# Design review: a helical minibinder against an ArnR1-like protein

The starting design was an 82-residue minibinder whose three helices lay against a mostly helical surface of the target, an ArnR1-like winged helix-turn-helix domain-containing protein.

Target sequence: MKTINHLLYGTHPKTNKIKDRTMRIVKFLKENGGKLDANELEEKIGVSRIERPSMFYKPLAALKEWDLVQSHKKVEFDANGKRRFKTTYELTTEMFFHHIQKTLLEKCKTELEMI

Starting design: GAFRFSSEVRREFEELESRSSSVSAEEFFELLKRFYEVLVEAAKSASSPELRKRVMRLLRYMAEAIDIFSFFLSAFDDDDDD

Backbone model:
């Protein structure tokens, strides 16, 4: 069965892989109260950010670009007083909706006004 | 200007814009798909290559947004156990 997404160019094969990883990240965040730290997320998606950094960070960069996920850094200190950073990822559904509305309406208005 | 949209395209955009602040995410998605279909028809019937290029550029941008938004909605669907 073909969906409306096929009619709207949602069938491009080169985006399926990143869509799948992105969808899994969103589901993991939703299932865990909207927040996971980087270690927890790494474990759930099964991709080492040391060995495969692009597979870990590229879907997150896309989610952050669309404001669906925010990253928060926290400064921690170990027993020797050395600074460490801990990253937490947060699902931000309302920011995502606002991003789509604002960006898309501004683009449409610009194109229509130029005519 | 050298390029023109039909009055139908302007009317549909004005409706989308006027309703956007008062609708749910699901309602906005349906309005967005409706406007996308209006643009597809406008691209098919474009009277000039320049108009078609502008409409196709907008369609590409909208397709990416629709694709991501569609994925978001499916990720948050409740189980339909009823």
């Amino acid at each position: 069965m073909k969906t409306i997404n096929h009619l709207l160019y949602g069938t491009h094969p080169k985006t399926n892989k990143i869509k799948d990883r992105t969808m899994r990240i969103v589901k993991f965040l939703k299932e865990n109260g909207g927040k996971l730290d980087a270690n927890e997320l790494e474990e759930k998606i099964g991709v080492s950010r040391i060995e495969r950094p692009s597979m870990f960070y590229k879907p997150l960069a896309a989610l952050k670009e669309w404001d669906l996920v925010q990253s928060h850094k926290k400064v921690e200190f170990d027993a020797n007083g050395k600074r460490r950073f801990k990253t937490t990822y947060e699902l931000t559904t309302e920011m995502f909706f606002h991003h789509i509305q604002k960006t898309l309406l501004e683009k449409c208005k610009t194109e229509l006004e130029m005519i | 200007g050298a390029f023109r949209f039909s009055s139908e395209v302007r009317r549909e955009f004005e409706e989308l814009e006027s309703r956007s602040s008062s609708v749910s995410a699901e309602e906005f998605f349906e309005l967005l798909k409706r406007f996308y279909e209006v643009l597809v028809e406008a691209a098919k019937s474009a009277s000039s290559p320049e108009l078609r290029k502008r409409v196709m550029r907008l369609l590409r941008y909208m397709a990416e947004a629709i694709d991501i938004f569609s994925f978001f909605l499916s990720a948050f669907d409740d189980d339909d156990d009823d």

Binder Phe13 and Leu16 (helix 1), Phe28 and Leu32 (helix 2), and Leu58, Tyr61 and Met62 (helix 3) gathered around the target stretch from Gln101 to Leu112. Binder Glu17 and Arg57 formed salt bridges with target Lys109 and Glu111, respectively. Further along helix 3, binder Phe69, Phe71, Phe72 and Phe76 covered a hydrophobic patch that included target Met23, Val26, Phe96 and Phe97.

All structures and outcomes here were predicted computationally, and none was checked by experiment. Each design was compared with its parent, the best design up to that point.

## 1. R10F and S70L

R10F with S70L gave no real change in predicted binding. In helix 1, Phe10 rested on target Leu112, which the arginine had only grazed, while position 70 in helix 3 stayed off the target. The added hydrophobic contact brought no evident benefit, and the parent was kept.

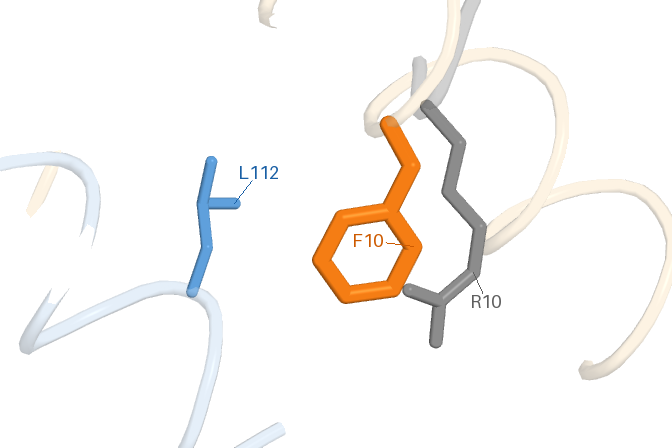
R10F beside target Leu112, with the old binder laid onto the new pose, the old side chain gray, the new one orange and the target residue blue. Each close-up shows one of several predicted models, with close polar atoms joined by dashes; some don't hold up in repeat predictions, and the text doesn't count them.

## 2. R57A

Predicted binding improved with R57A. Alanine gave up the salt bridge to target Glu111, but the binder shifted, bringing its Ala2, Phe3 and Phe28 against target Ile115, Glu113 and Leu104, respectively. The long arginine may have hindered a better overall fit. This design became the parent.

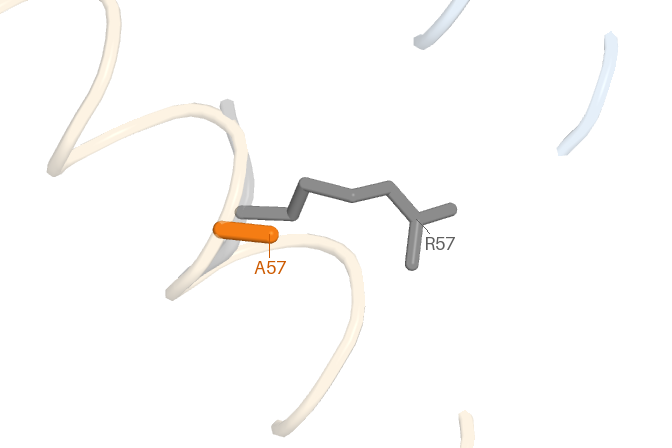
R57A, with the old binder laid onto the new pose and no target residue close enough to draw.

## 3. M62T and E64D

With M62T and E64D, both in helix 3, modelled affinity rose. Methionine had packed against target Cys108, whereas Thr62 only skimmed it and Leu104. Asp64 traded a salt bridge with target Lys2 for contact with Thr3. Meanwhile, target Glu111 gained a salt bridge from binder Arg54 and contact with binder Ala57. Shorter side chains perhaps let the helix settle, though neither was tested alone. Both were carried forward.

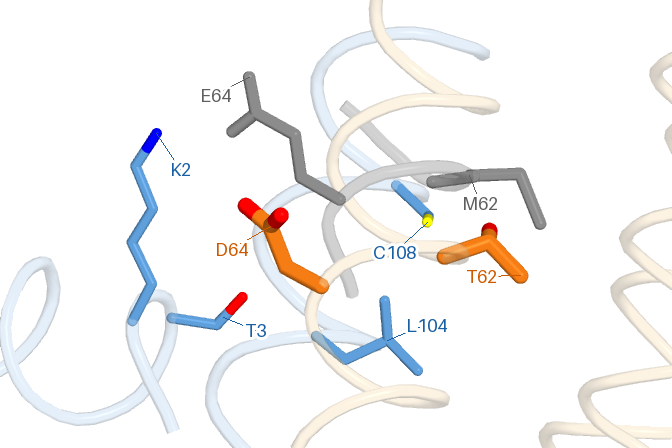
M62T and E64D with target Lys2, Thr3, Leu104 and Cys108.

## 4. R54V and F72R

Weaker binding was computed for R54V with F72R. Val54 still touched target Glu111 but could not pair with its charge. Phe72 had nestled among target Ile4, Val26, Leu68, Thr93, Phe96 and Phe97, of which arginine kept only Phe97. Either the lost salt bridge or a charge in this hydrophobic patch could explain the decline. Both replacements were dropped.

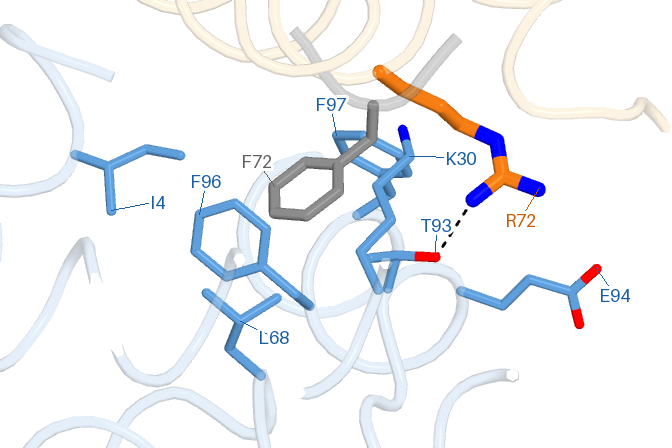
F72R among target residues including Ile4, Leu68, Phe96 and Phe97.

## 5. R54M and Y61E

R54M with Y61E was predicted to be unfavorable. Met54 kept contact with target Ile115 but lost Met114 and the Glu111 salt bridge. Glu61 paired with target Lys107 but surrendered the tyrosine's packing on Cys108 and Glu111. The new ion pair apparently did not cover these losses, and the parent stood.

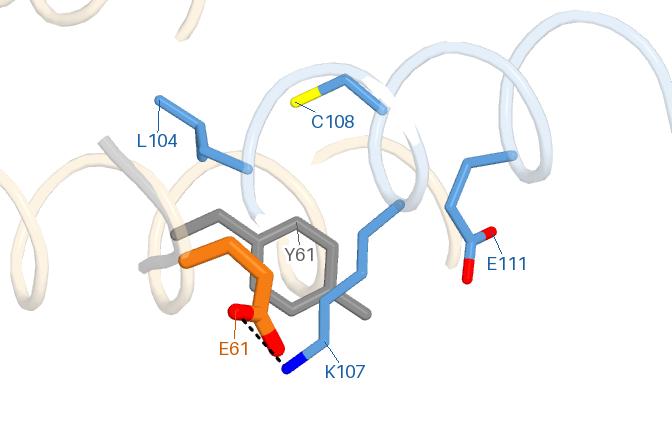
Y61E with target Leu104, Lys107, Cys108 and Glu111.

## 6. S45R

The S45R design was predicted to perform like the parent. Neither side chain at this helix 2 position held a lasting contact with the target. Although binder Leu32 picked up target Leu104, the replacement was not retained.

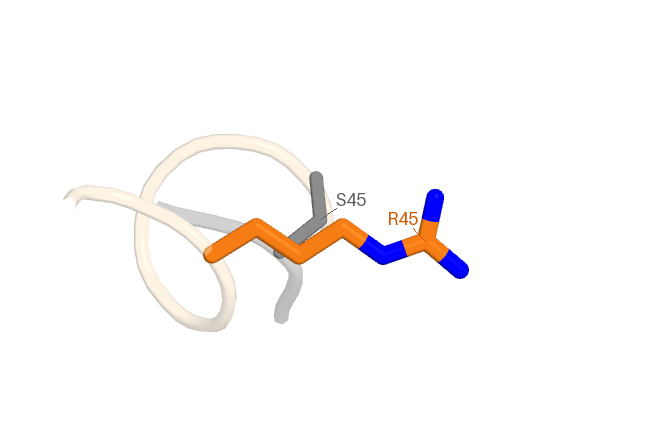
S45R, with no target residue near enough to show.

## 7. F69L

F69L made no appreciable difference to modelled binding. The smaller leucine kept target Phe97 and lost Ile100, while contacts elsewhere came and went. An aromatic ring seemed dispensable at this helix 3 position, but the parent was kept.

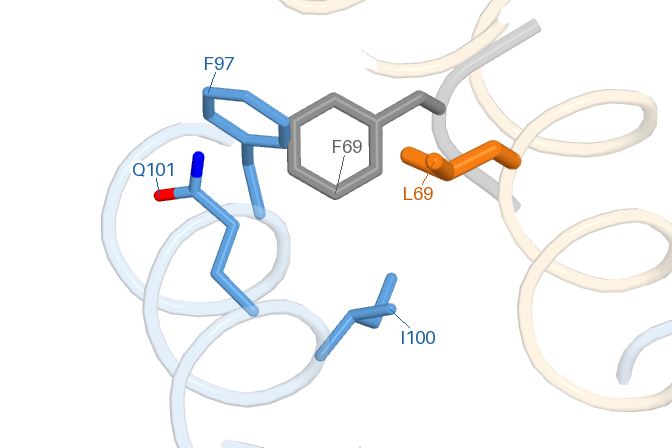
F69L with target Phe97, Ile100 and Gln101.

## 8. F71E, A75M and D80S

With F71E, A75M and D80S, predicted binding improved greatly. Phe71 had lain against target Met1, Ile4 and Met23; Glu71 contacted Thr3 and Ile4 and hydrogen-bonded to the Ile4 backbone. Unlike alanine, Met75 reached target Met23 and made a backbone hydrogen bond with Lys30. Loop position 80 stayed free of the target.

Helix 3 plausibly benefited from gaining a polar anchor while keeping target Met23 covered, although no single replacement could be credited. Binder Ser20 also gained a backbone hydrogen bond with target Gln101. All three replacements were carried forward.

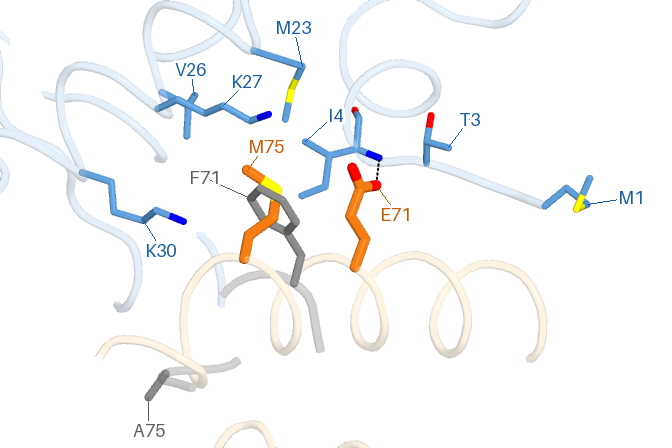
F71E and A75M with target residues including Thr3, Ile4, Met23 and Lys30.

## 9. F28L, Y61M and M75I

With F28L, Y61M and M75I, expected affinity fell sharply. Leu28 no longer reached target Leu104, and Ile75 lost target Met23 while keeping the backbone hydrogen bond. Met61 retained the tyrosine's partners and added target Cys108. Losing two aromatic rings and the reach of Met75 may have loosened the packing, but the effects could not be separated. None was kept.

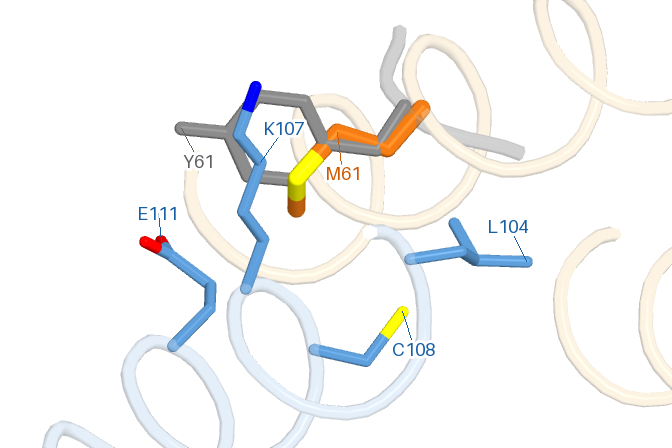
Y61M with target Leu104, Lys107, Cys108 and Glu111.

## 10. F35M and F72P

Far weaker binding was computed for F35M with F72P. In the parent, Phe35 of helix 2 had only brushed target Cys108, while Phe72 sat against target Thr93, Phe96 and Phe97. The variant could not be placed reliably, so its contacts were unknown. Proline removes the ring and tends to break helices, making it the likelier cause, though Phe35 may have supported the binder's fold. The parent remained.

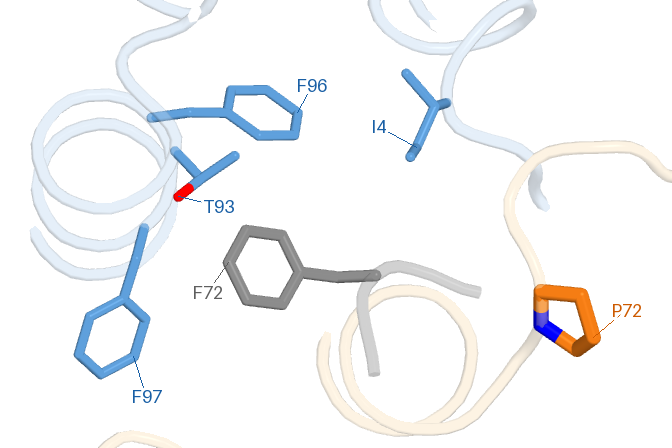
F72P laid onto the earlier design's pose, with target Ile4, Thr93, Phe96 and Phe97.

## 11. E17Y, R54F and D64E

E17Y, R54F and D64E together were modelled as unfavorable. Tyr17 touched target Leu105 instead of pairing with Lys109, and Phe54 kept target Ile115 but lost Glu111 and Met114. Glu64 regained a salt bridge with target Lys2. Like designs 4 and 5, this suggested that binder Arg54 mattered, although other replacements accompanied its loss each time. The design was set aside.

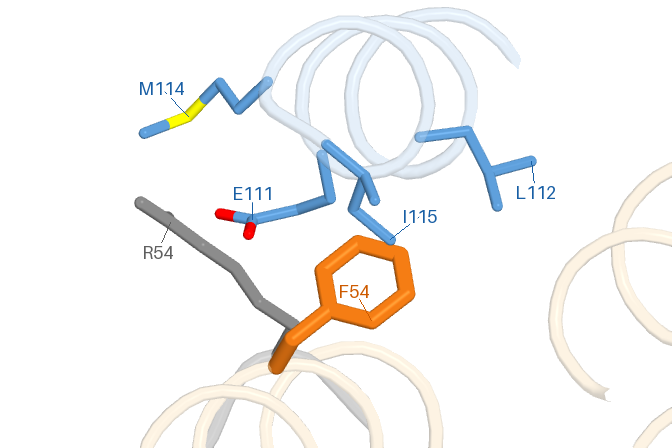
R54F with target Glu111, Leu112, Met114 and Ile115.

## 12. S6A and E17W

With S6A and E17W in helix 1, the binder was predicted to roughly match the parent. Position 6 remained at the fringe of target Ile115. Trp17 lay against target Leu105 and Lys109, packing that may have offset the lost salt bridge. Neither replacement was adopted.

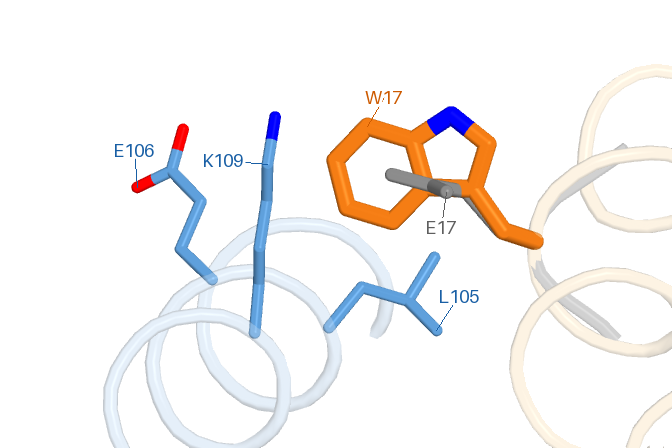
E17W with target Leu105, Glu106 and Lys109.

## 13. F69L and D79P

F69L with D79P gave a better predicted binder. Leu69 again kept target Phe97 and released Ile100, loop position 79 stayed off the target, and binder Phe76 lost target Leu91. These contacts did not explain the gain. Since F69L had been neutral in design 7, the benefit might have come from proline stiffening the tail or from leucine suiting the newer parent. Both were carried forward.

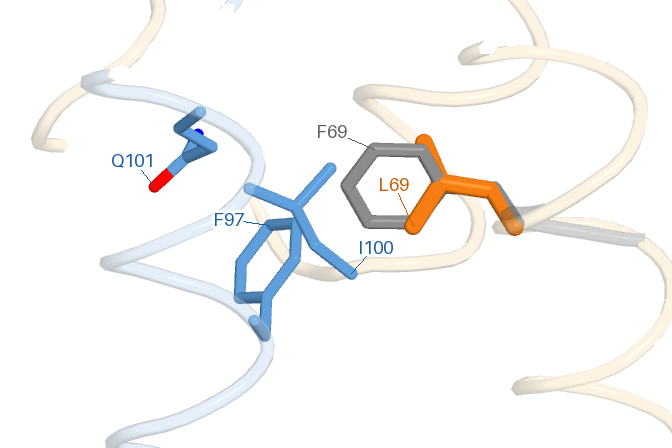
F69L beside target Phe97, Ile100 and Gln101.

## 14. E71Q

Predicted binding was essentially unaffected by E71Q. Glutamine preserved both the packing on target Ile4 and the hydrogen bond to its backbone, suggesting that the interaction needed no negative charge. The parent kept Glu71.

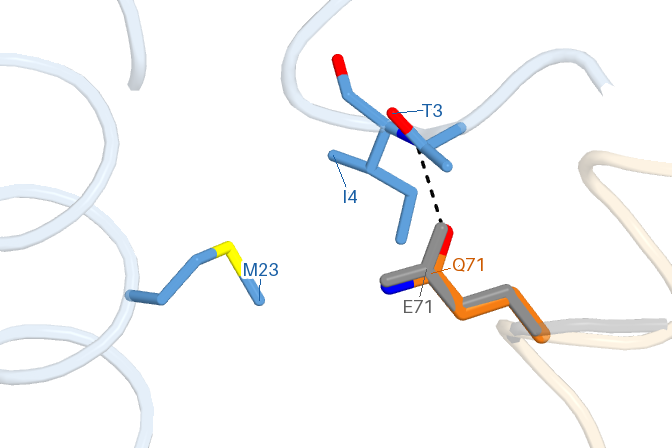
E71Q with target Thr3, Ile4 and Met23.

## 15. S45R, L58M and L59A

With S45R, L58M and L59A, modelled affinity stayed about where it was. Met58 met the same target residues as leucine, Cys108, Glu111 and Leu112, as suited a hydrophobic side chain of similar size. Positions 45 and 59 remained outside the interface. A new salt bridge between binder Asp64 and target Lys2 brought no net gain, and the parent stood.

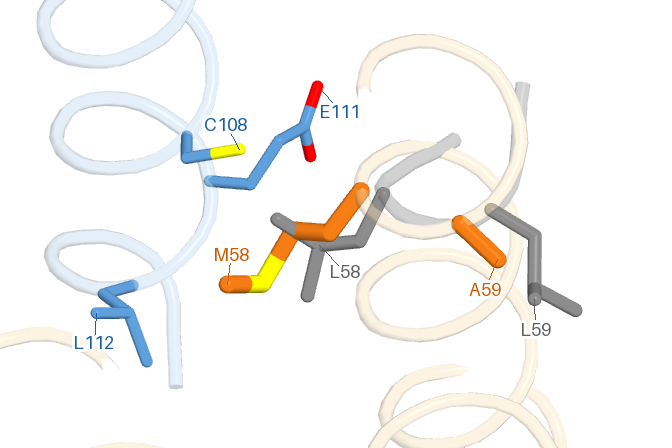
L58M and L59A with target Cys108, Glu111 and Leu112.

## 16. E50N and L58M

Nearly unaltered binding was computed for E50N with L58M. Early in helix 3, Asn50 hydrogen-bonded to the backbone of target Met114, where glutamate had made no stable contact. Met58 again matched leucine's partners, and binder Tyr61 gained a hydrogen bond to target Glu111. These bonds may have done little more than replace bonds to water. Neither replacement was kept.

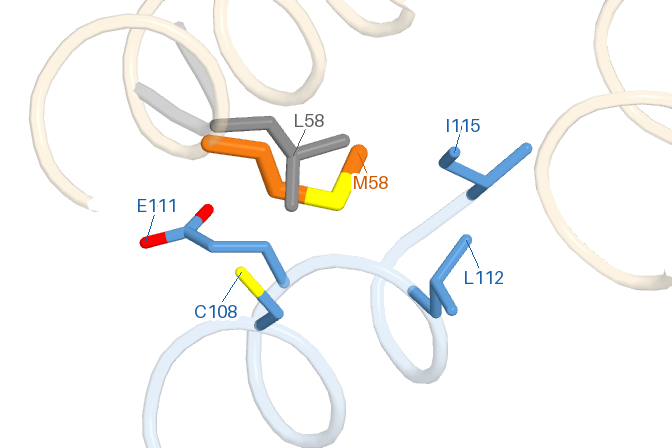
L58M with target Cys108, Glu111, Leu112 and Ile115.

## The final design and what the target wanted

Design 13 was the best overall and was predicted to bind far better than the start. It carried R57A, M62T, E64D, F69L, F71E, A75M, D79P and D80S.

Final design: GAFRFSSEVRREFEELESRSSSVSAEEFFELLKRFYEVLVEAAKSASSPELRKRVMALLRYTADAIDILSEFLSMFDDPSDD

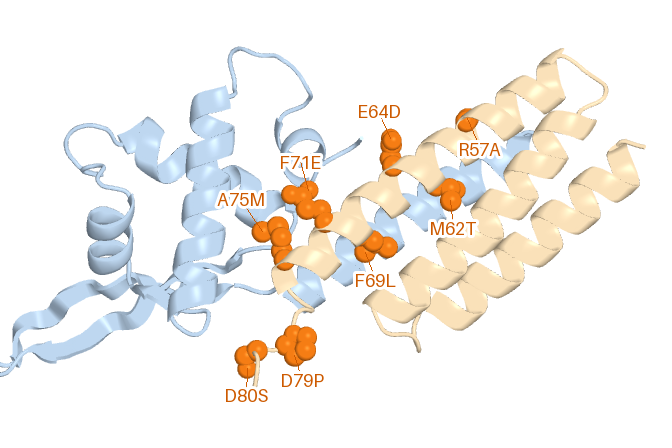
The whole final complex, with the target pale blue, the binder pale orange and side chains that differ from the start as orange spheres.

The predictions favored hydrophobic cover of target Leu104, Leu105, Cys108 and Leu112, supplied by binder Phe13, Leu16, Phe28, Leu32 and either leucine or methionine at 58. Near target Lys107 and Glu111, they favored binder Tyr61, arginine at 54 and a small residue at 57. Only R57A was shown to give a predicted gain on its own.

At the other end of helix 3, the favored binder placed Phe72, Phe76 and Leu69 on the target's hydrophobic patch, extended Met75 to target Met23, and offered glutamate or glutamine at 71 to the backbone of target Ile4.

The predictions argued against arginine or proline at binder position 72, hydrophobic replacements for Arg54, and changing Phe28, Tyr61 and Met75 together, though each warning came from combined replacements. Larger aromatics at binder positions 10 and 17, and an extra hydrogen bond from position 50, came with no predicted advantage.